# Editing a minibinder against a Streptomyces oxidase

The starting design is a 75-residue helical minibinder, aimed at a putative pyridoxine/pyridoxamine 5'-phosphate oxidase from Streptomyces.

Target: MVAAGQTEPHTVSLATSDESGLPDVRIVMLHGADETGWSFASHAGSRKGRHLSARPYAALCFYWPVLGRQVRVRGPVSAAPSKEAQGDLHARSTGALAAALTGRQSEILGSVEELTRASEAAWERARNEPEAPVASWTLYRLRPDEVEFFQGDAARRHVRLRYRSTGEEWTRELLWP

Starting design: KITMAELWKIINQAMIIMIIFSESGGKDEEAAEIFNSFWDALIKNADKKTPAEILKYFDGKVDIFIKLAKKRKKR

The two are predicted to dock like this:
């Protein structure tokens, strides 16, 4: 049973671009964060996966509308080693593995009934093979080169605080809103 | 000047606190107070304190909050 508050607490907007520079955006789940970067996962063959293969740069936007707060991050993206990606997948729920086993992210779906049947088969396999490999499952890491904190203000005196890499060090600046 | 390790720690702590606060539906008053204090220290002191000074200001409070959030996930 899933509590209502658990469905979206770690969601983030991920912006990528295709080989010609056209932007695209979608919500992903943040899988982790440490000094090597912020990680999220997807199939390499998905639209975002193809974008990151062609142009390995992305932006993340965390937004808390009630608090009027944002964190925006951008930087280069790399793929973690396959062994690490499989470990990430297999540490997740049976449902996460079942979704990954379906494996056709961003492909044209013929009908909702087709999705239901594929999902049921994938759930059966995930229950029977909790360590089933998914070769296309990729763990991406965004290493920031720019981070901005935003605090909204009712009197429109919004605060923007930007950290930006200058190579080996970082600067921080307040910006006009 | 700010190192990557210091910057990452500030950003990561802010994100962890926000995730924990969001998981409570915005109703955990202790979580809200800690998050607001951390966020205010970060934003209010952006031109006055180093990241290390800001992090020291919160001396372990984030760790306590993380433990409370883990208990809440079991509900």

The binder lays its first two helices across the target's strands. Helix 1 covers the target's W38, F62 and W64, while helix 2 meets its R69, F149 and L161. All structures and binding outcomes here are computed predictions, not measurements.

Each design edits the current lead, initially the starting binder.

## 1. M15S and A32L

How do M15S and A32L together affect recognition of the target?

Result: Predicted recognition improves, making this the current lead. In helix 1, methionine lay against the target's W38, F62 and V71; the smaller serine meets its H10. In helix 2, leucine reaches the target's L67, a hydrophobic contact alanine lacked. The pose also shifts, and neither edit can take sole credit.

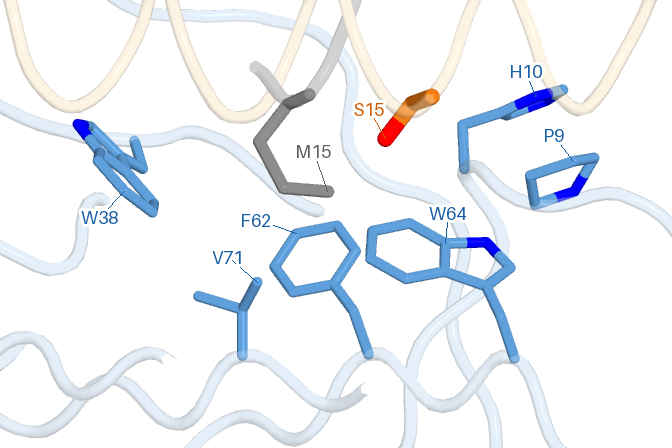
M15S, with the old side chain gray, the new one orange, and target residues including H10, W38 and F62 blue. Here and below, any dashes link polar atoms that lie close in one sampled model; the description keeps to bonds found in a majority of the models.

## 2. F21L

Would F21L be a gain or a loss for binding?

Result: A predicted loss. Neither side chain at this helix 1 position holds a steady target contact in the lead or the variant. Contacts elsewhere disappear, including binder I11 with target F62, suggesting an indirect effect.

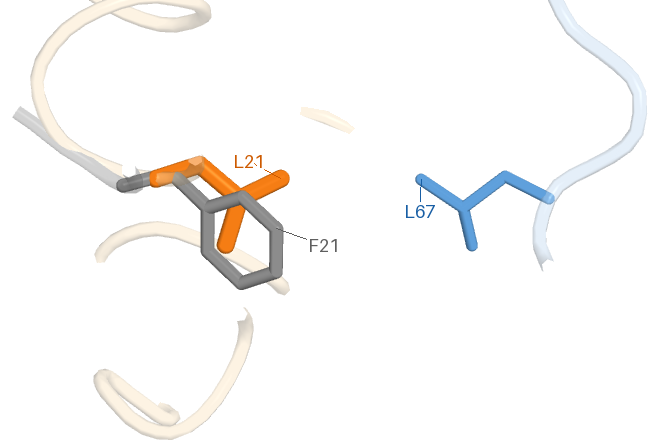
F21L near target L67, with the old binder overlaid on the new pose.

## 3. F21D

What happens to binding in the F21D variant?

Result: It likely goes down. Aspartate makes no steady target contact either. Since both hydrophobic and charged replacements fare worse, the phenylalanine ring may support the binder's own structure.

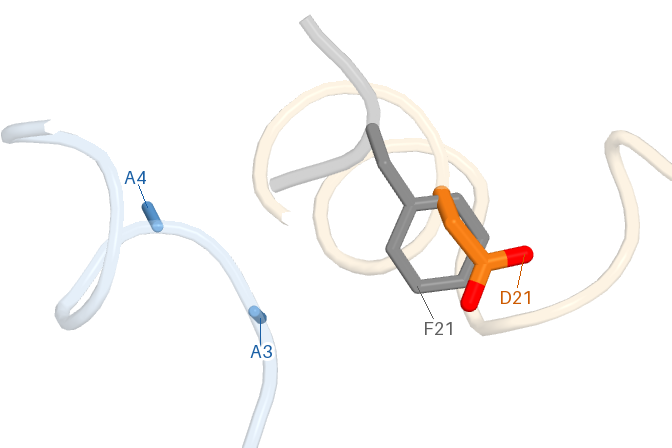
F21D near target A3 and A4.

## 4. M18V and W39D

What do M18V and W39D do to recognition?

Result: Predicted recognition suffers greatly, and no reliable pose emerges. In the lead, binder M18 touches target W64 and L67. Binder W39 rests against target W64, R69, V71 and F149 and hydrogen-bonds to Q151. Shortening one and charging the other plausibly strips this hydrophobic patch of cover, though their effects cannot be separated.

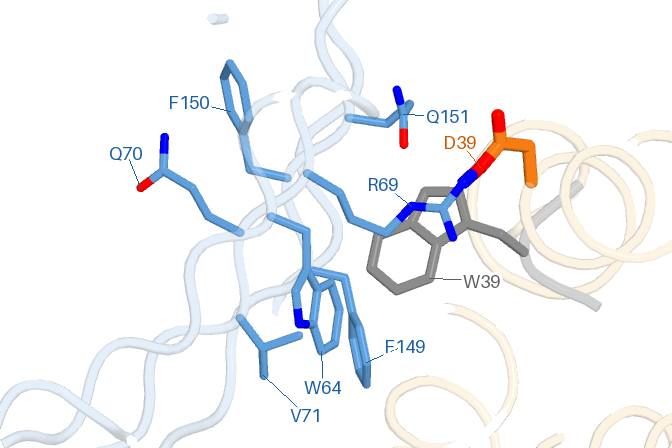
W39D amid target residues including W64, R69, V71, F149 and Q151.

## 5. I43V and P51Q

Would I43V with P51Q be a gain or a loss?

Result: A predicted loss, with the binder's placement uncertain. In the lead, helix 2's I43 touches target V159 and helix 3's P51 touches target Y163. Valine's shorter reach or the loss of proline's rigid ring could be responsible.

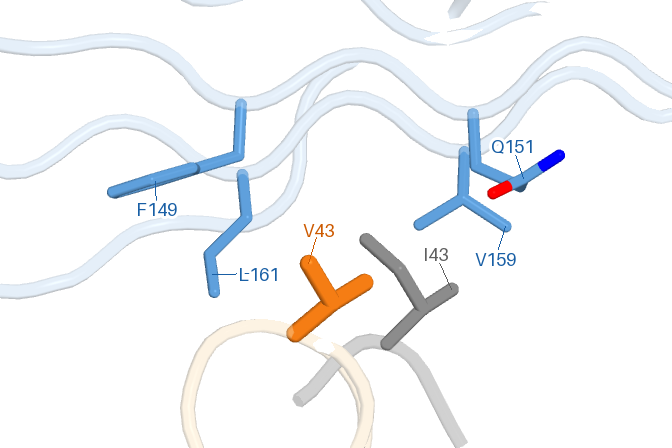
I43V near target F149, Q151, V159 and L161.

## 6. K48L

What happens to binding with K48L?

Result: It likely goes down. This loop lysine only grazes target R172, and leucine finds no steady partner. Target L161 trades contact with binder L42 for binder I43, but the cause of the decline is unclear.

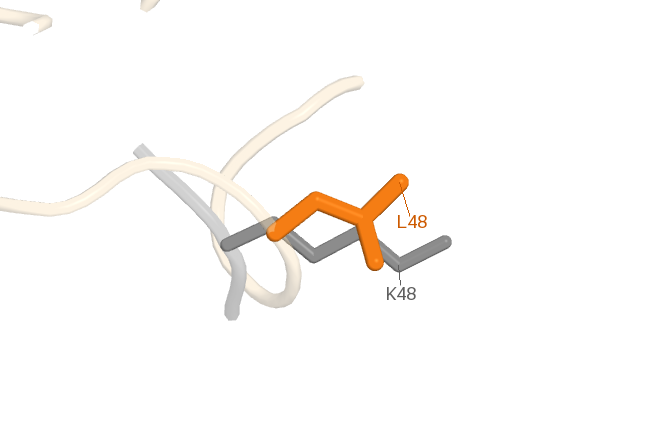
K48L, with no target residue close enough to draw.

## 7. W8V

How does W8V affect recognition?

Result: Predicted recognition improves, and this becomes the current lead. Helix 1's tryptophan touched target A33 and W38; valine touches G37 and W38. Binder S15 also gains a hydrogen bond to target H10. Removing the bulky ring may let the helix settle better.

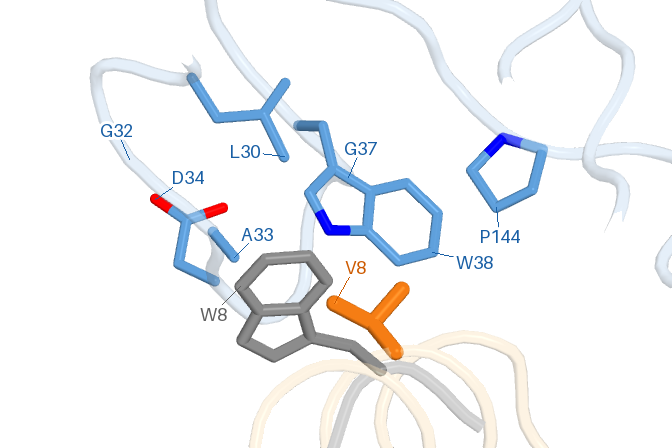
W8V near target residues including A33, G37 and W38.

## 8. L32F

Would L32F be a gain or a loss?

Result: Neither, by prediction, so leucine stays. Both side chains touch target L67, which seems to accept either hydrophobic shape. A new salt bridge between binder D40 and target R69 brings no clear benefit.

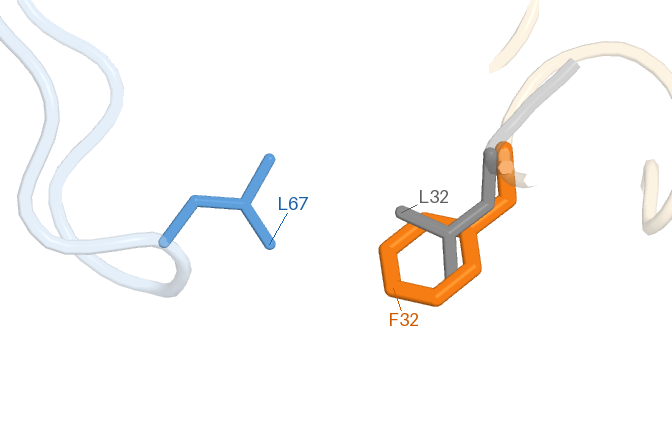
L32F beside target L67.

## 9. K48W

What happens to binding with K48W?

Result: It likely stays put, and lysine is kept. Tryptophan reaches target L161, R172 and L174, where lysine had no steady contact. Binder I10 meanwhile loses target F149, which may offset the added surface.

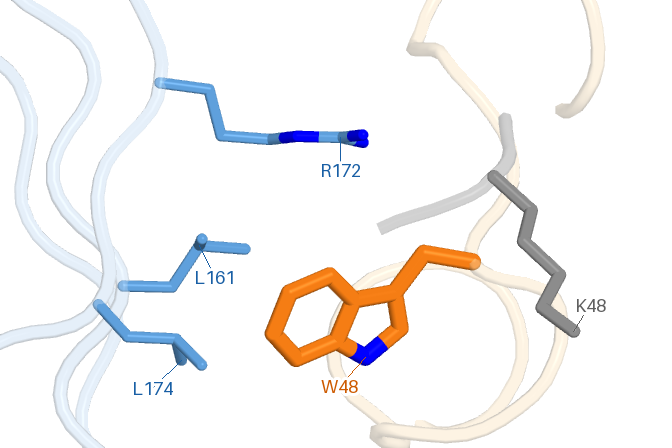
K48W near target L161, R172 and L174, with the old binder overlaid on the new pose.

## 10. V8M

What does V8M do to recognition?

Result: Predicted recognition improves, giving a new current lead. Methionine keeps valine's contacts with target G37 and W38 and adds A33 and P144. Binder N12 gains a hydrogen bond to target W38. A flexible hydrophobic chain seems to fit here better than short valine or rigid tryptophan.

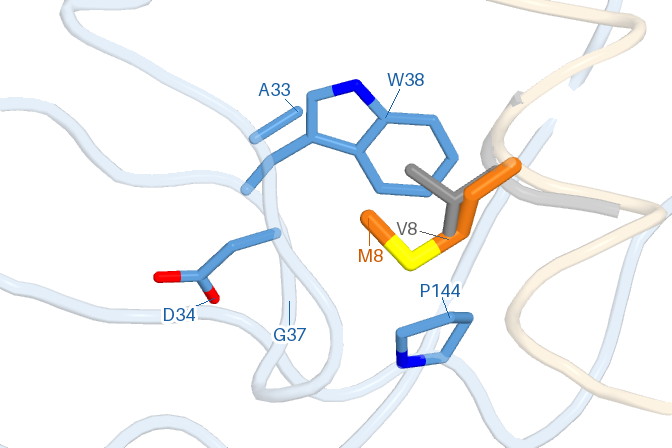
V8M among target A33, D34, G37, W38 and P144.

## 11. S15A

Would S15A be a gain or a loss?

Result: A large predicted loss. Serine touches target H10 and F62 and hydrogen-bonds to H10; alanine, lacking the hydroxyl, meets W38 instead. The pose shifts, and binder M4 loses target E35, R143 and P144. The hydroxyl probably helps position helix 1.

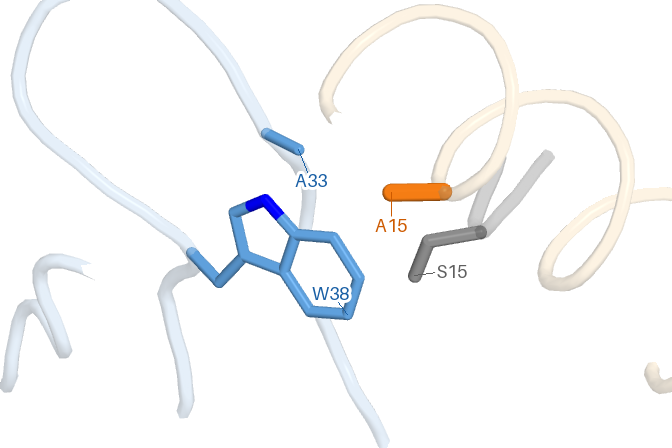
S15A near target A33 and W38, with the old binder overlaid on the new pose.

## 12. L42P and A46I

What happens to binding with L42P and A46I?

Result: It likely drops sharply. At position 42, proline keeps target F149 but exchanges L161 for Y163, gaining a backbone hydrogen bond there. Isoleucine in the following loop loses alanine's contact with target L161 and its backbone hydrogen bond to R172. Proline may distort helix 2, but either edit could contribute.

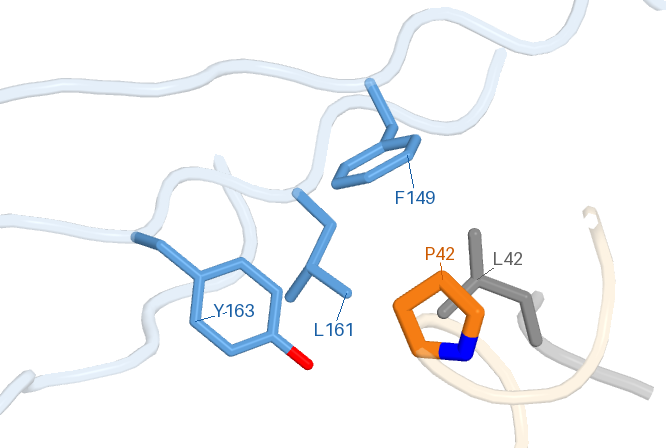
L42P near target F149, L161 and Y163.

## 13. K27T

How does K27T affect recognition?

Result: Predicted recognition suffers greatly. Neither side chain in this loop touches the target steadily, yet the pose shifts and binder N12 loses its hydrogen bond to target W38. Branched threonine might reshape the turn between the helices; direct contacts offer no explanation.

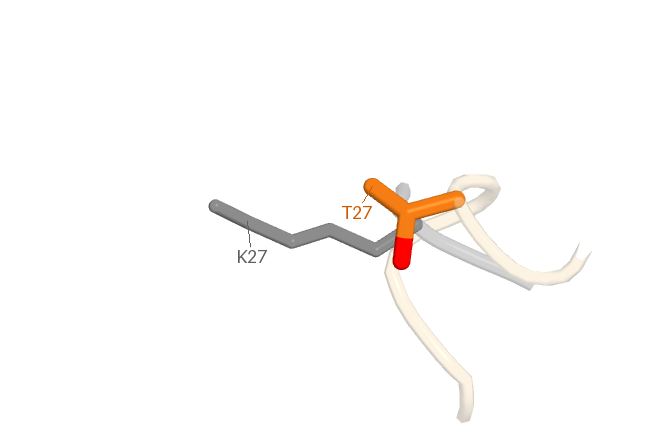
K27T, with the old binder overlaid on the new pose and no target residue close enough to draw.

## 14. A46H

Would A46H be a gain or a loss?

Result: Neither, as modelled, so alanine stays. Histidine keeps the contact with target L161 and the backbone hydrogen bond to R172, and adds L174. Preserving that bond may matter more than side-chain size.

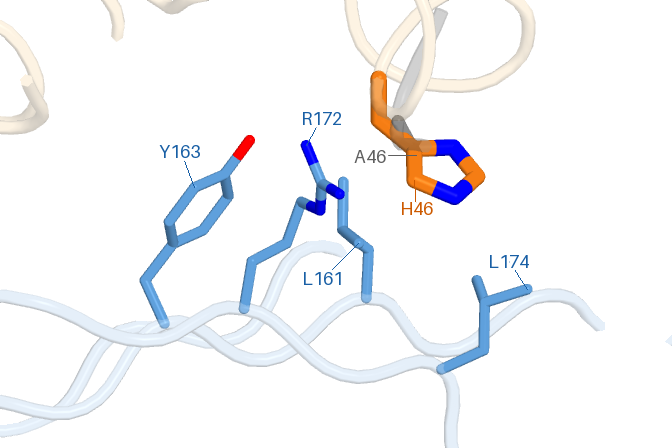
A46H near target L161, Y163, R172 and L174.

## 15. K1M and N12H

What happens to binding with K1M and N12H?

Result: It likely falls steeply. The terminal methionine reaches target W170, which lysine did not, while binder I2 loses that contact. In helix 1, histidine touches target L30, G32, A33 and W38 but lacks asparagine's hydrogen bond to W38. Either change could account for the fall.

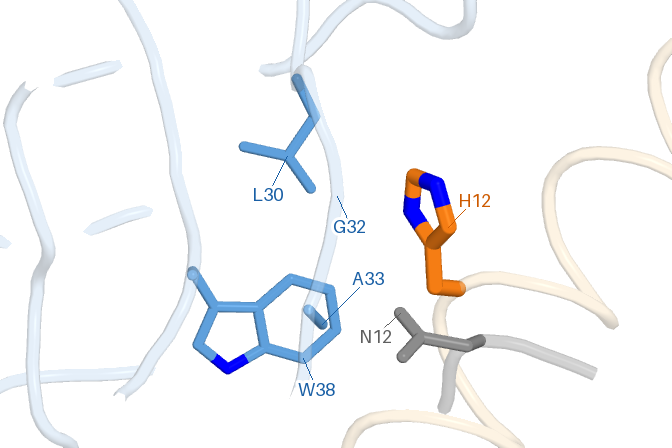
N12H near target L30, G32, A33 and W38.

## 16. A5G

What does A5G do to recognition?

Result: Predicted recognition looks essentially the same, and alanine is kept. Neither residue contacts the target steadily, and this early part of helix 1 appears to tolerate glycine's flexibility.

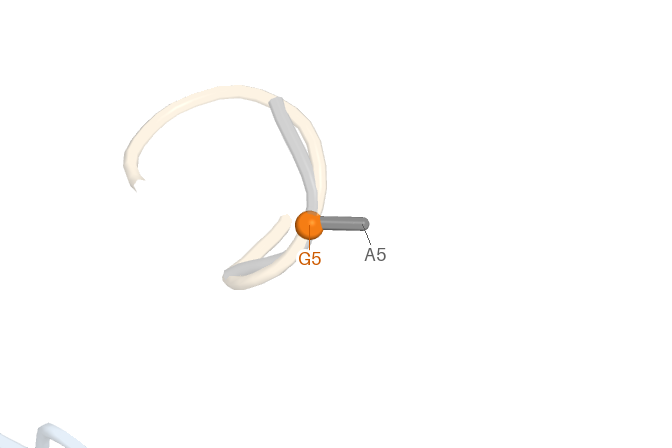
A5G, with no target residue close enough to draw.

## What the predictions favor

Design 10 is the best overall, carrying W8M, M15S and A32L. Its modelled interface is confident, and its predicted binding far exceeds the start's.

Final design: KITMAELMKIINQASIIMIIFSESGGKDEEALEIFNSFWDALIKNADKKTPAEILKYFDGKVDIFIKLAKKRKKR

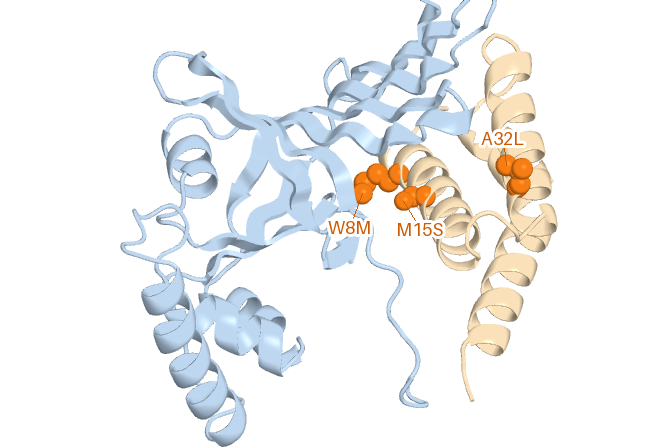
The final complex, with the target pale blue, the binder pale orange and changed side chains as orange spheres.

On helix 1, the predictions favor flexible methionine at position 8 beside target W38 and P144, and a small hydroxyl at 15 for target H10. Binder N12 supplies a hydrogen bond to target W38, while hydrophobic M4, L7, I11 and M18 cover the surface from target W170 to W64.

On helix 2, leucine or phenylalanine at 32 suits target L67. The binder's aromatic W39 and aliphatic L42 and I43 cover the strands around target F149, and its next loop makes backbone hydrogen bonds to target R172. Positions 12, 18, 39, 42 and 43 were edited only in pairs, so their individual needs remain uncertain.

The predictions argue against removing the binder's S15 hydroxyl and, more tentatively, against charge at 39 or proline at 42. They also favor retaining binder F21 and K27 despite their lack of steady target contacts, while extra bulk at 46 or 48 brings no expected gain.